Designing a minibinder against a Lacticaseibacillus FeoA-like protein

Target sequence: MSAMQALIDVRESGAYLLMSVGGSGALRRHLAEMGLVVGKKVTVVQPASKLSGMVIFFQGQRLAISDEIASLLVVRPFAMDADTPAIALADLPLRQAGLIRTIKGDPSLRHRLMDMGLTKGTLVKIHQIAPLGDPIELAVRGYKLSIRKQDAAHVLVTEVTSDGDT

Starting minibinder, 86 residues: DEEEEEEEEEVKITVIIFSAKSGKKIRLPFRASKKKYKKSLKKVKKKVRKAAKKFKDEKVFVVVALHPADGDSDEFLAALPRSVAQ

Predicted complex (target, then binder):
């Protein structure tokens, strides 16, 4: 059912989805400044063990992080076609976030959506939905993007739970 | 330092120390020889511990970034945060 675990407890290298960030507000702000926020993909290069600390690959860099930081980051495996349910982006509720798993449709549509920044592994959040349900405004990579509901129907996402009441 | 720039290629290390309590953060850049990581670790560890004292009794957290990012440096990279965790 749940594969969520603290990053410090991860035993296998591979890609993981950041599900929550614990710790004090100050610590969370520092981690956010480095880009470590809910919905980001982190790759475990070297799991932590008695003999060795945790190394992740993140945003083009290898980062060694302290055991205390790794204990505050809750992750689950980033998997395609795993037990994790997927829904169309068009069905994602207002203010919810999802991680893009795949984009369906003909090659022309897929290229257009990918050129807009909607690629596998990207976090998107529903920022606004127009009164008639179309268009949908997304928050993506720090910018806002409006797309049509029918286009969003071709983007499959995995829902991501928010870490807190912000 | 005695072998700081002797080798062909150097690795850039950035150590970031931050407080869980305050908004205080210290960023320390270093250069290390790819071939002599263990000696470089000792020097980096000393300087990081000195810098951590500026946080007095506050609990600190450490992140270490390595550039260029290659796998040969993982053991070196992984040792640094634990070396400064009290």
């Amino acid at each position: 059912m749940s594969a969520m675990q603290a990053l410090i407890d991860v035993r296998e290298s591979g890609a993981y989805l950041l599900m929550s960030v614990g710790g004090s507000g100050a610590l969370r702000r520092h981690l956010a400044e480095m880009g470590l926020v809910v919905g980001k993909k982190v790759t475990v290069v070297q799991p932590a063990s008695k003999l060795s600390g945790m190394v992740i690959f993140f945003q083009g860099q290898r980062l060694a992080i302290s055991d205390e930081i790794a204990s505050l980051l809750v992750v689950r495996p980033f998997a395609m076609d795993a037990d994790t349910p997927a829904i169309a982006l068009a069905d994602l509720p207002l203010r919810q976030a999802g991680l893009i798993r795949t984009i369906k449709g003909d090659p022309s549509l897929r290229h257009r959506l990918m050129d807009m920044g909607l690629t596998k592994g990207t976090l998107v959040k529903i920022h606004q939905i127009a009164p008639l349900g179309d268009p949908i405004e997304l928050a993506v990579r720090g910018y806002k993007l409006s797309i049509r509901k029918q286009d969003a129907a071709h983007v499959l996402v995995t829902e991501v739970t928010s870490d807190g009441d912000t | 330092d005695e072998e700081e720039e002797e080798e062909e290629e150097e690795v850039k290390i950035t150590v970031i120390i931050f407080s869980a309590k305050s908004g205080k953060k210290i960023r320390l850049p270093f250069r290390a020889s790819k071939k002599k990581y263990k000696k470089s670790l000792k020097k980096v560890k000393k300087k990081v511990r000195k810098a951590a004292k500026k946080f007095k009794d506050e609990k600190v957290f450490v992140v270490v970034a390595l550039h260029p990012a290659d796998g040969d440096s993982d053991e070196f990279l992984a040792a640094l945060p634990r070396s400064v965790a009290q």

The target is the ferrous iron transporter FeoA-like domain-containing protein from Lacticaseibacillus, possibly just one domain of it. The site centres on target R62 to S66, whose backbone pairs with the binder's third strand. On one side, the binder's strands cover a hydrophobic patch of target L27, M34, L63, I65 and I69, bordered by H30, E33 and E68. On the other, its third helix lies across target G53, V55 and A64.

Every structure and binding effect described here is predicted by computation, not measured. Each candidate is compared with the baseline, the best design so far. Residues belong to the binder unless marked as the target's.

F18→W + K21→T + D70→E scores about level with the starting design. On the first strand, F18 touches target L27, H30, M34 and I69, whereas tryptophan keeps only H30, adding a hydrogen bond to it. In the loops, T21 has no steady partner and E70 loses a backbone hydrogen bond to target R62. V62 gains one to target S66, so gains and losses may cancel. The baseline stays.

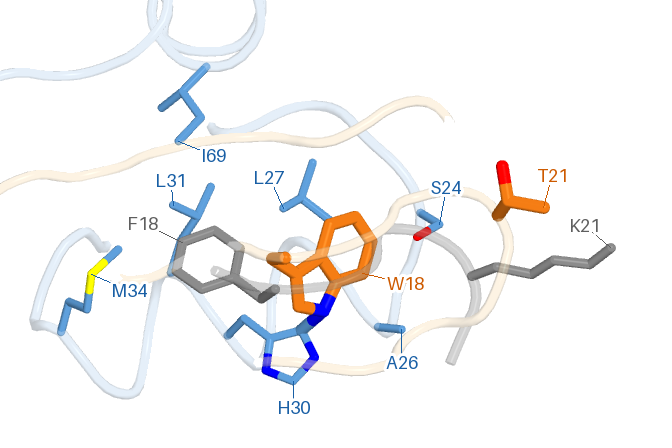
F18→W and K21→T near target A26, L27, H30 and M34, with old side chains gray, new ones orange and target residues blue. Each close-up shows one of several predicted models, with close polar atoms joined by dashes; the text follows the consensus of the predictions, so the two can differ.

K21→N + D70→I + L77→H is less likely to bind, by the model, and cannot be placed reliably on the target. In the baseline's third helix, L77 rests against target V55, R62 and A64. A polar histidine may suit that surface poorly, though the two loop edits could also be responsible.

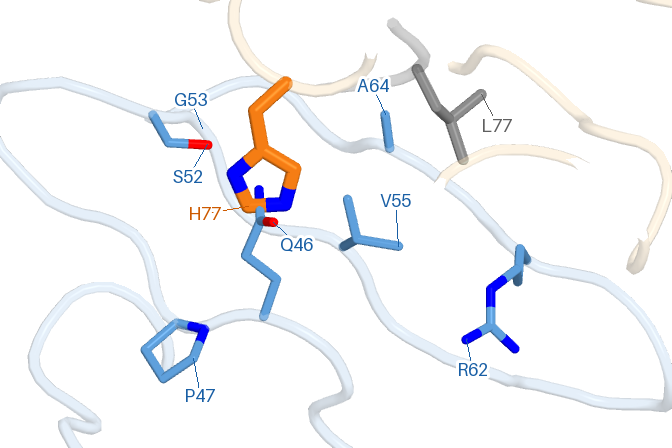
L77→H laid onto the baseline's pose, near target V55, R62 and A64.

F61→V + A78→M + P81→F is expected to enhance affinity. In the third helix, M78 extends alanine's contact with target G53 to V55, while F81 keeps proline's contacts with target A64, I65 and S66 and adds G53. On the third strand, V61 gives up target L27 but retains E68 and I69. Fuller hydrophobic coverage and removal of a helical proline are plausible reasons, though no edit is isolated. All three enter the baseline.

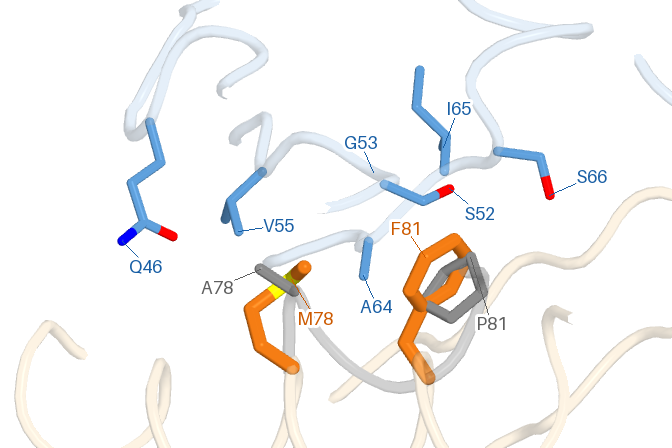
P81→F and A78→M beside target G53, V55, A64, I65 and S66.

L77→M scores below this baseline. Methionine still meets target R62, L63 and A64 but misses V55. Both side chains are hydrophobic, which suggests that leucine's branched shape fits here better than a flexible, unbranched one.

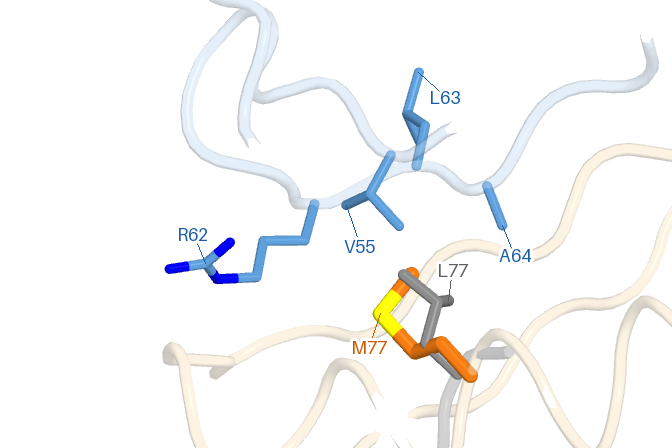
L77→M among target V55, R62, L63 and A64.

F81→Y is predicted to reduce affinity. Either ring lies against target G53, A64, I65 and S66, so the contacts do not explain the drop. The added hydroxyl may be costly to shield from water without a hydrogen-bonding partner.

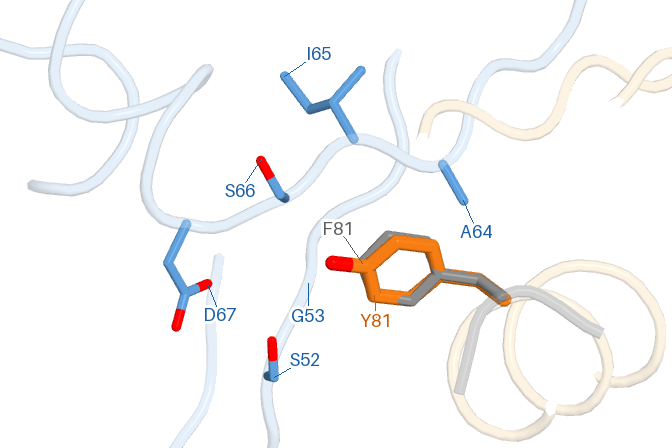
F81→Y against target G53, A64, I65 and S66.

K59→R + V61→L + D74→Q scores below the baseline. Loop residue R59 preserves the salt bridge to target E68, and L61 gains target L27. In the helix, Q74 trades a salt bridge with target R62 for hydrogen bonds to target Q46 and R62, while L77, M78 and R82 each lose some contact. The missing charge pair and a looser helix may outweigh the additions.

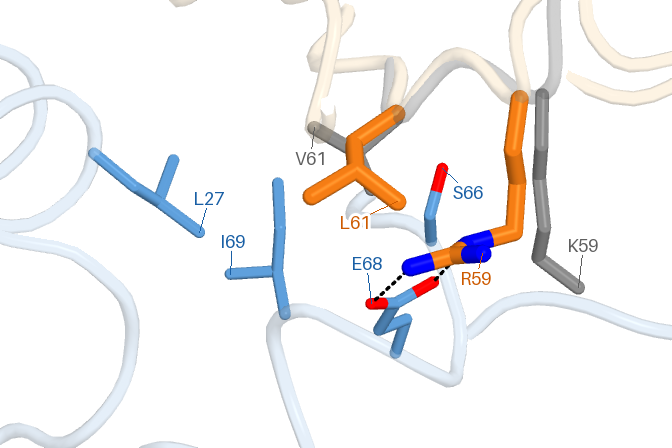
V61→L and K59→R near target L27, E68 and I69.

With K25→R + A65→E + A69→G, the model finds binding much less likely. On the second strand, R25 keeps lysine's contacts with target H30 and E33, and loop residue G69 swaps packing against target R62 for a backbone hydrogen bond. Where A65 only grazes the target strand, E65 presses against target L63. A charge on that hydrophobic side chain is the likeliest cost, though it is not tested alone.

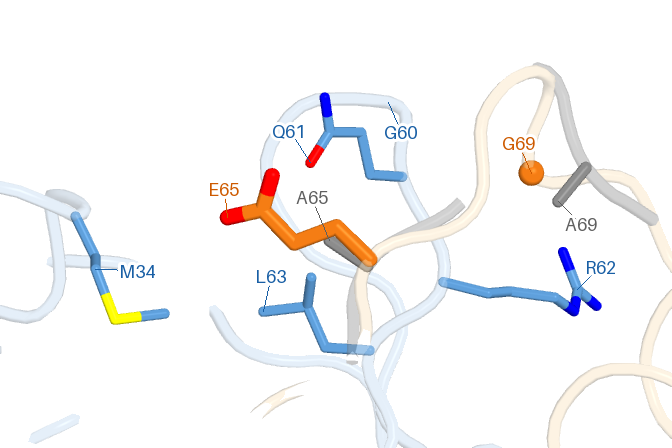
A65→E and A69→G beside target Q61, R62 and L63.

A20→I + K59→N + R82→N is expected to reduce affinity. I20 reaches target E68 from its loop, but N59 loses the salt bridge to that residue. N82 only brushes target L51 and S52, where arginine packs against the first and hydrogen-bonds to the backbone of the second. Both asparagines may be too short, besides lacking the charge.

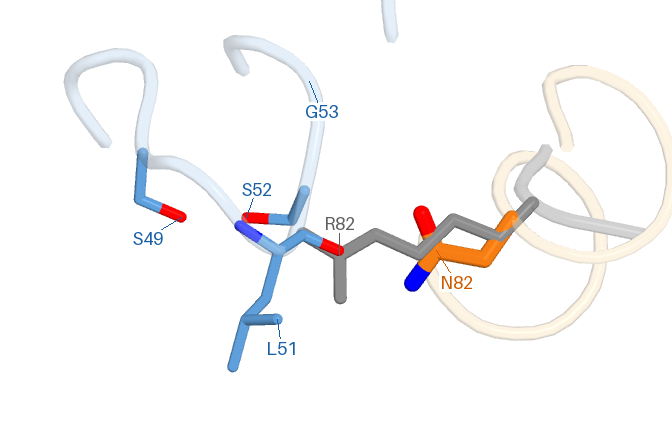
R82→N near target S49, L51, S52 and G53.

R82→I alone scores far below the baseline. Isoleucine touches target S52, but its side chain cannot donate a hydrogen bond. M78 also shifts from target G53 and V55 to S52, suggesting that arginine helps hold this part of the helix in place.

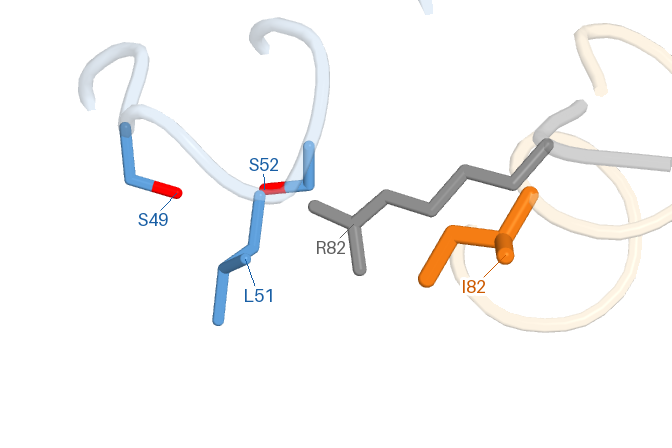
R82→I beside target S49, L51 and S52.

I16→Y + A20→V is more likely to bind, by the model. On the first strand, Y16 meets target M34 as isoleucine does, while V20 turns a glancing contact with target S24 into a backbone hydrogen bond. F18 regains target M34, and S22 adds a backbone hydrogen bond to target H30. Better seating of this strand and loop may offset the loss of V62's pairing with target S66 and L77's contact with target L63. Both edits are carried forward.

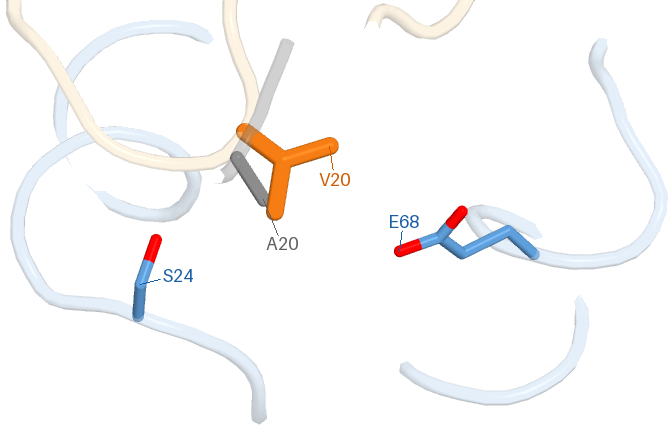
A20→V with target S24 and E68.

For K59→Y + L66→Y + M78→V, predicted affinity falls sharply, and no dependable arrangement of the complex emerges. The edits remove the charge that pairs with target E68, enlarge a strand residue bonded to the backbone of target R62, and shorten the side chain covering target G53 and V55. Any of these could contribute.

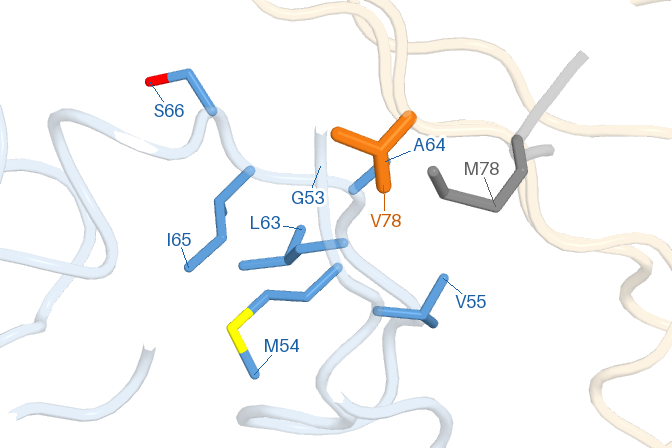
M78→V laid onto the baseline's pose, near target G53, M54 and V55.

V61→K is expected to reduce affinity greatly. Lysine forms a salt bridge with target E68 but loses valine's contact with target I69, and V63 parts from target L63. Hydrophobic packing appears to be worth more here than another charge pair.

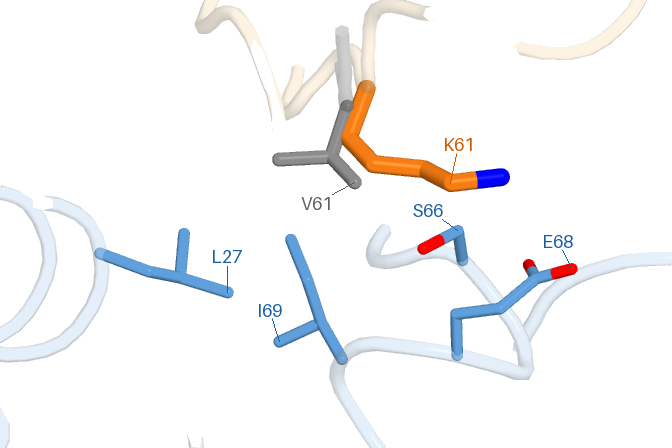
V61→K near target L27, S66, E68 and I69.

V63→I scores above the baseline and is adopted. This third-strand residue keeps target M34, L63 and I65, and its extra carbon brings target I69 within reach. F18 also picks up target L27, and M78 target M54. Isoleucine probably fills the patch more completely while keeping the β-branching that suits a strand.

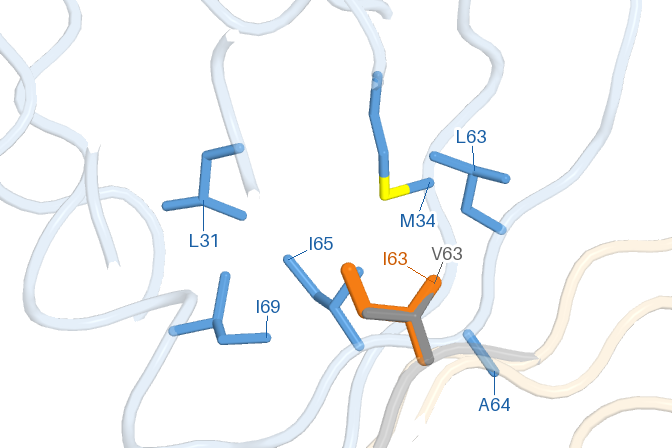
V63→I among target M34, L63, I65 and I69.

K24→Q + L66→F makes binding far less likely, by the model. Loop position 24 still only skims target H30, and F66 keeps the backbone pairing with target R62, so the edited residues' contacts offer no explanation. Elsewhere, K59 and A69 gain packing, but F18 leaves target M34, and V20 and S22 lose their hydrogen bonds, perhaps because the binder shifts.

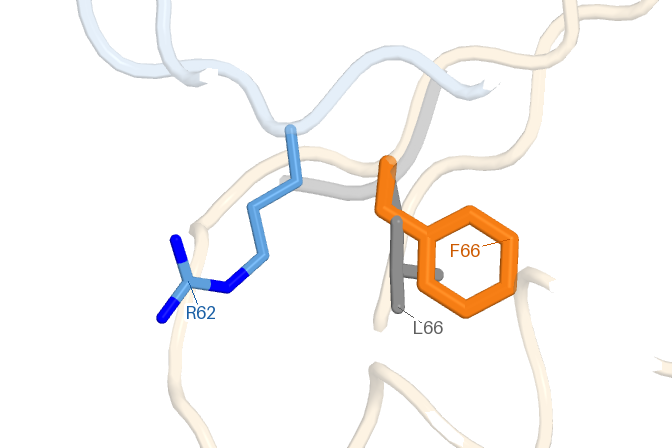
L66→F beside target R62.

F18→Y + I63→A + A65→L scores far below the baseline. Y18 keeps phenylalanine's partners and L65 settles against target Q61 and L63, but A63 retains only target M34, losing L63, I65 and I69. The hydrogen bonds from V20 and S22 also go, although G23 gains one. An underfilled hydrophobic centre is a plausible cause, but the other edits may share in it.

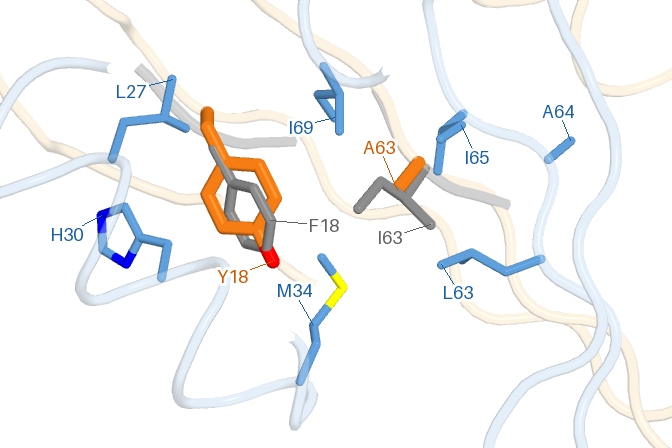
I63→A and F18→Y near target L27, H30, M34, L63, I65 and I69.

I63→N + D70→W + L77→E is expected to reduce affinity steeply, and the model cannot settle on a placement. Alongside a bulky loop substitution, it puts polar groups where I63 and L77 cover largely hydrophobic surfaces on either side of the paired strands, which probably undermines both.

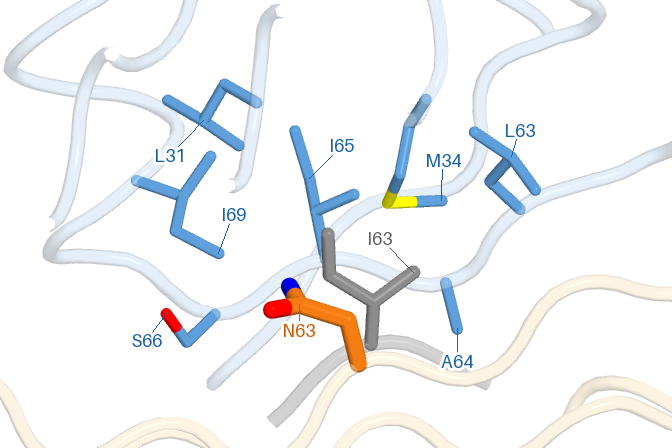
I63→N laid onto the baseline's pose, near target M34, L63, I65 and I69.

The best design carries I16→Y + A20→V + F61→V + V63→I + A78→M + P81→F. It scores far above the start, and its interface is predicted with confidence.

Final sequence: DEEEEEEEEEVKITVYIFSVKSGKKIRLPFRASKKKYKKSLKKVKKKVRKAAKKFKDEKVVVIVALHPADGDSDEFLMALFRSVAQ

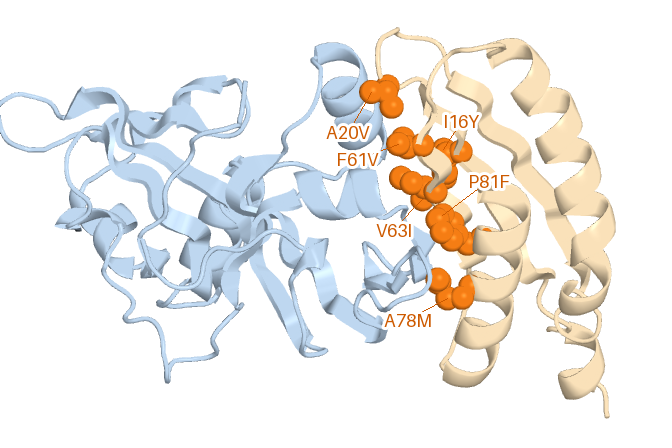
The final complex, with the target pale blue, the binder pale orange and side chains that differ from the start as orange spheres.

The predictions favor a binder strand whose backbone, at V64 and L66, pairs with target A64 and R62, with hydrophobic packing on both sides. Toward target M34 and I69, they favor isoleucine at 63 and nonpolar valine at 61, accompanied by aromatic rings at 16 and 18. Toward target G53, V55 and A64, they favor leucine at 77 and phenylalanine at 81, alongside methionine at 78. Around the rim, the best design keeps R82 bonded to the backbone of target S52, loop backbone bonds to target S24 and H30, and K25, K59 and D74 paired with target E33, E68 and R62 respectively.

Single edits argue against lysine at 61, methionine at 77, tyrosine at 81 and isoleucine at 82. With less certainty, since the edits come in groups, the predictions also disfavor small or polar residues at 63, polar ones at 77, larger ones at 65, aromatic rings at 66 and removal of the rim's salt bridges.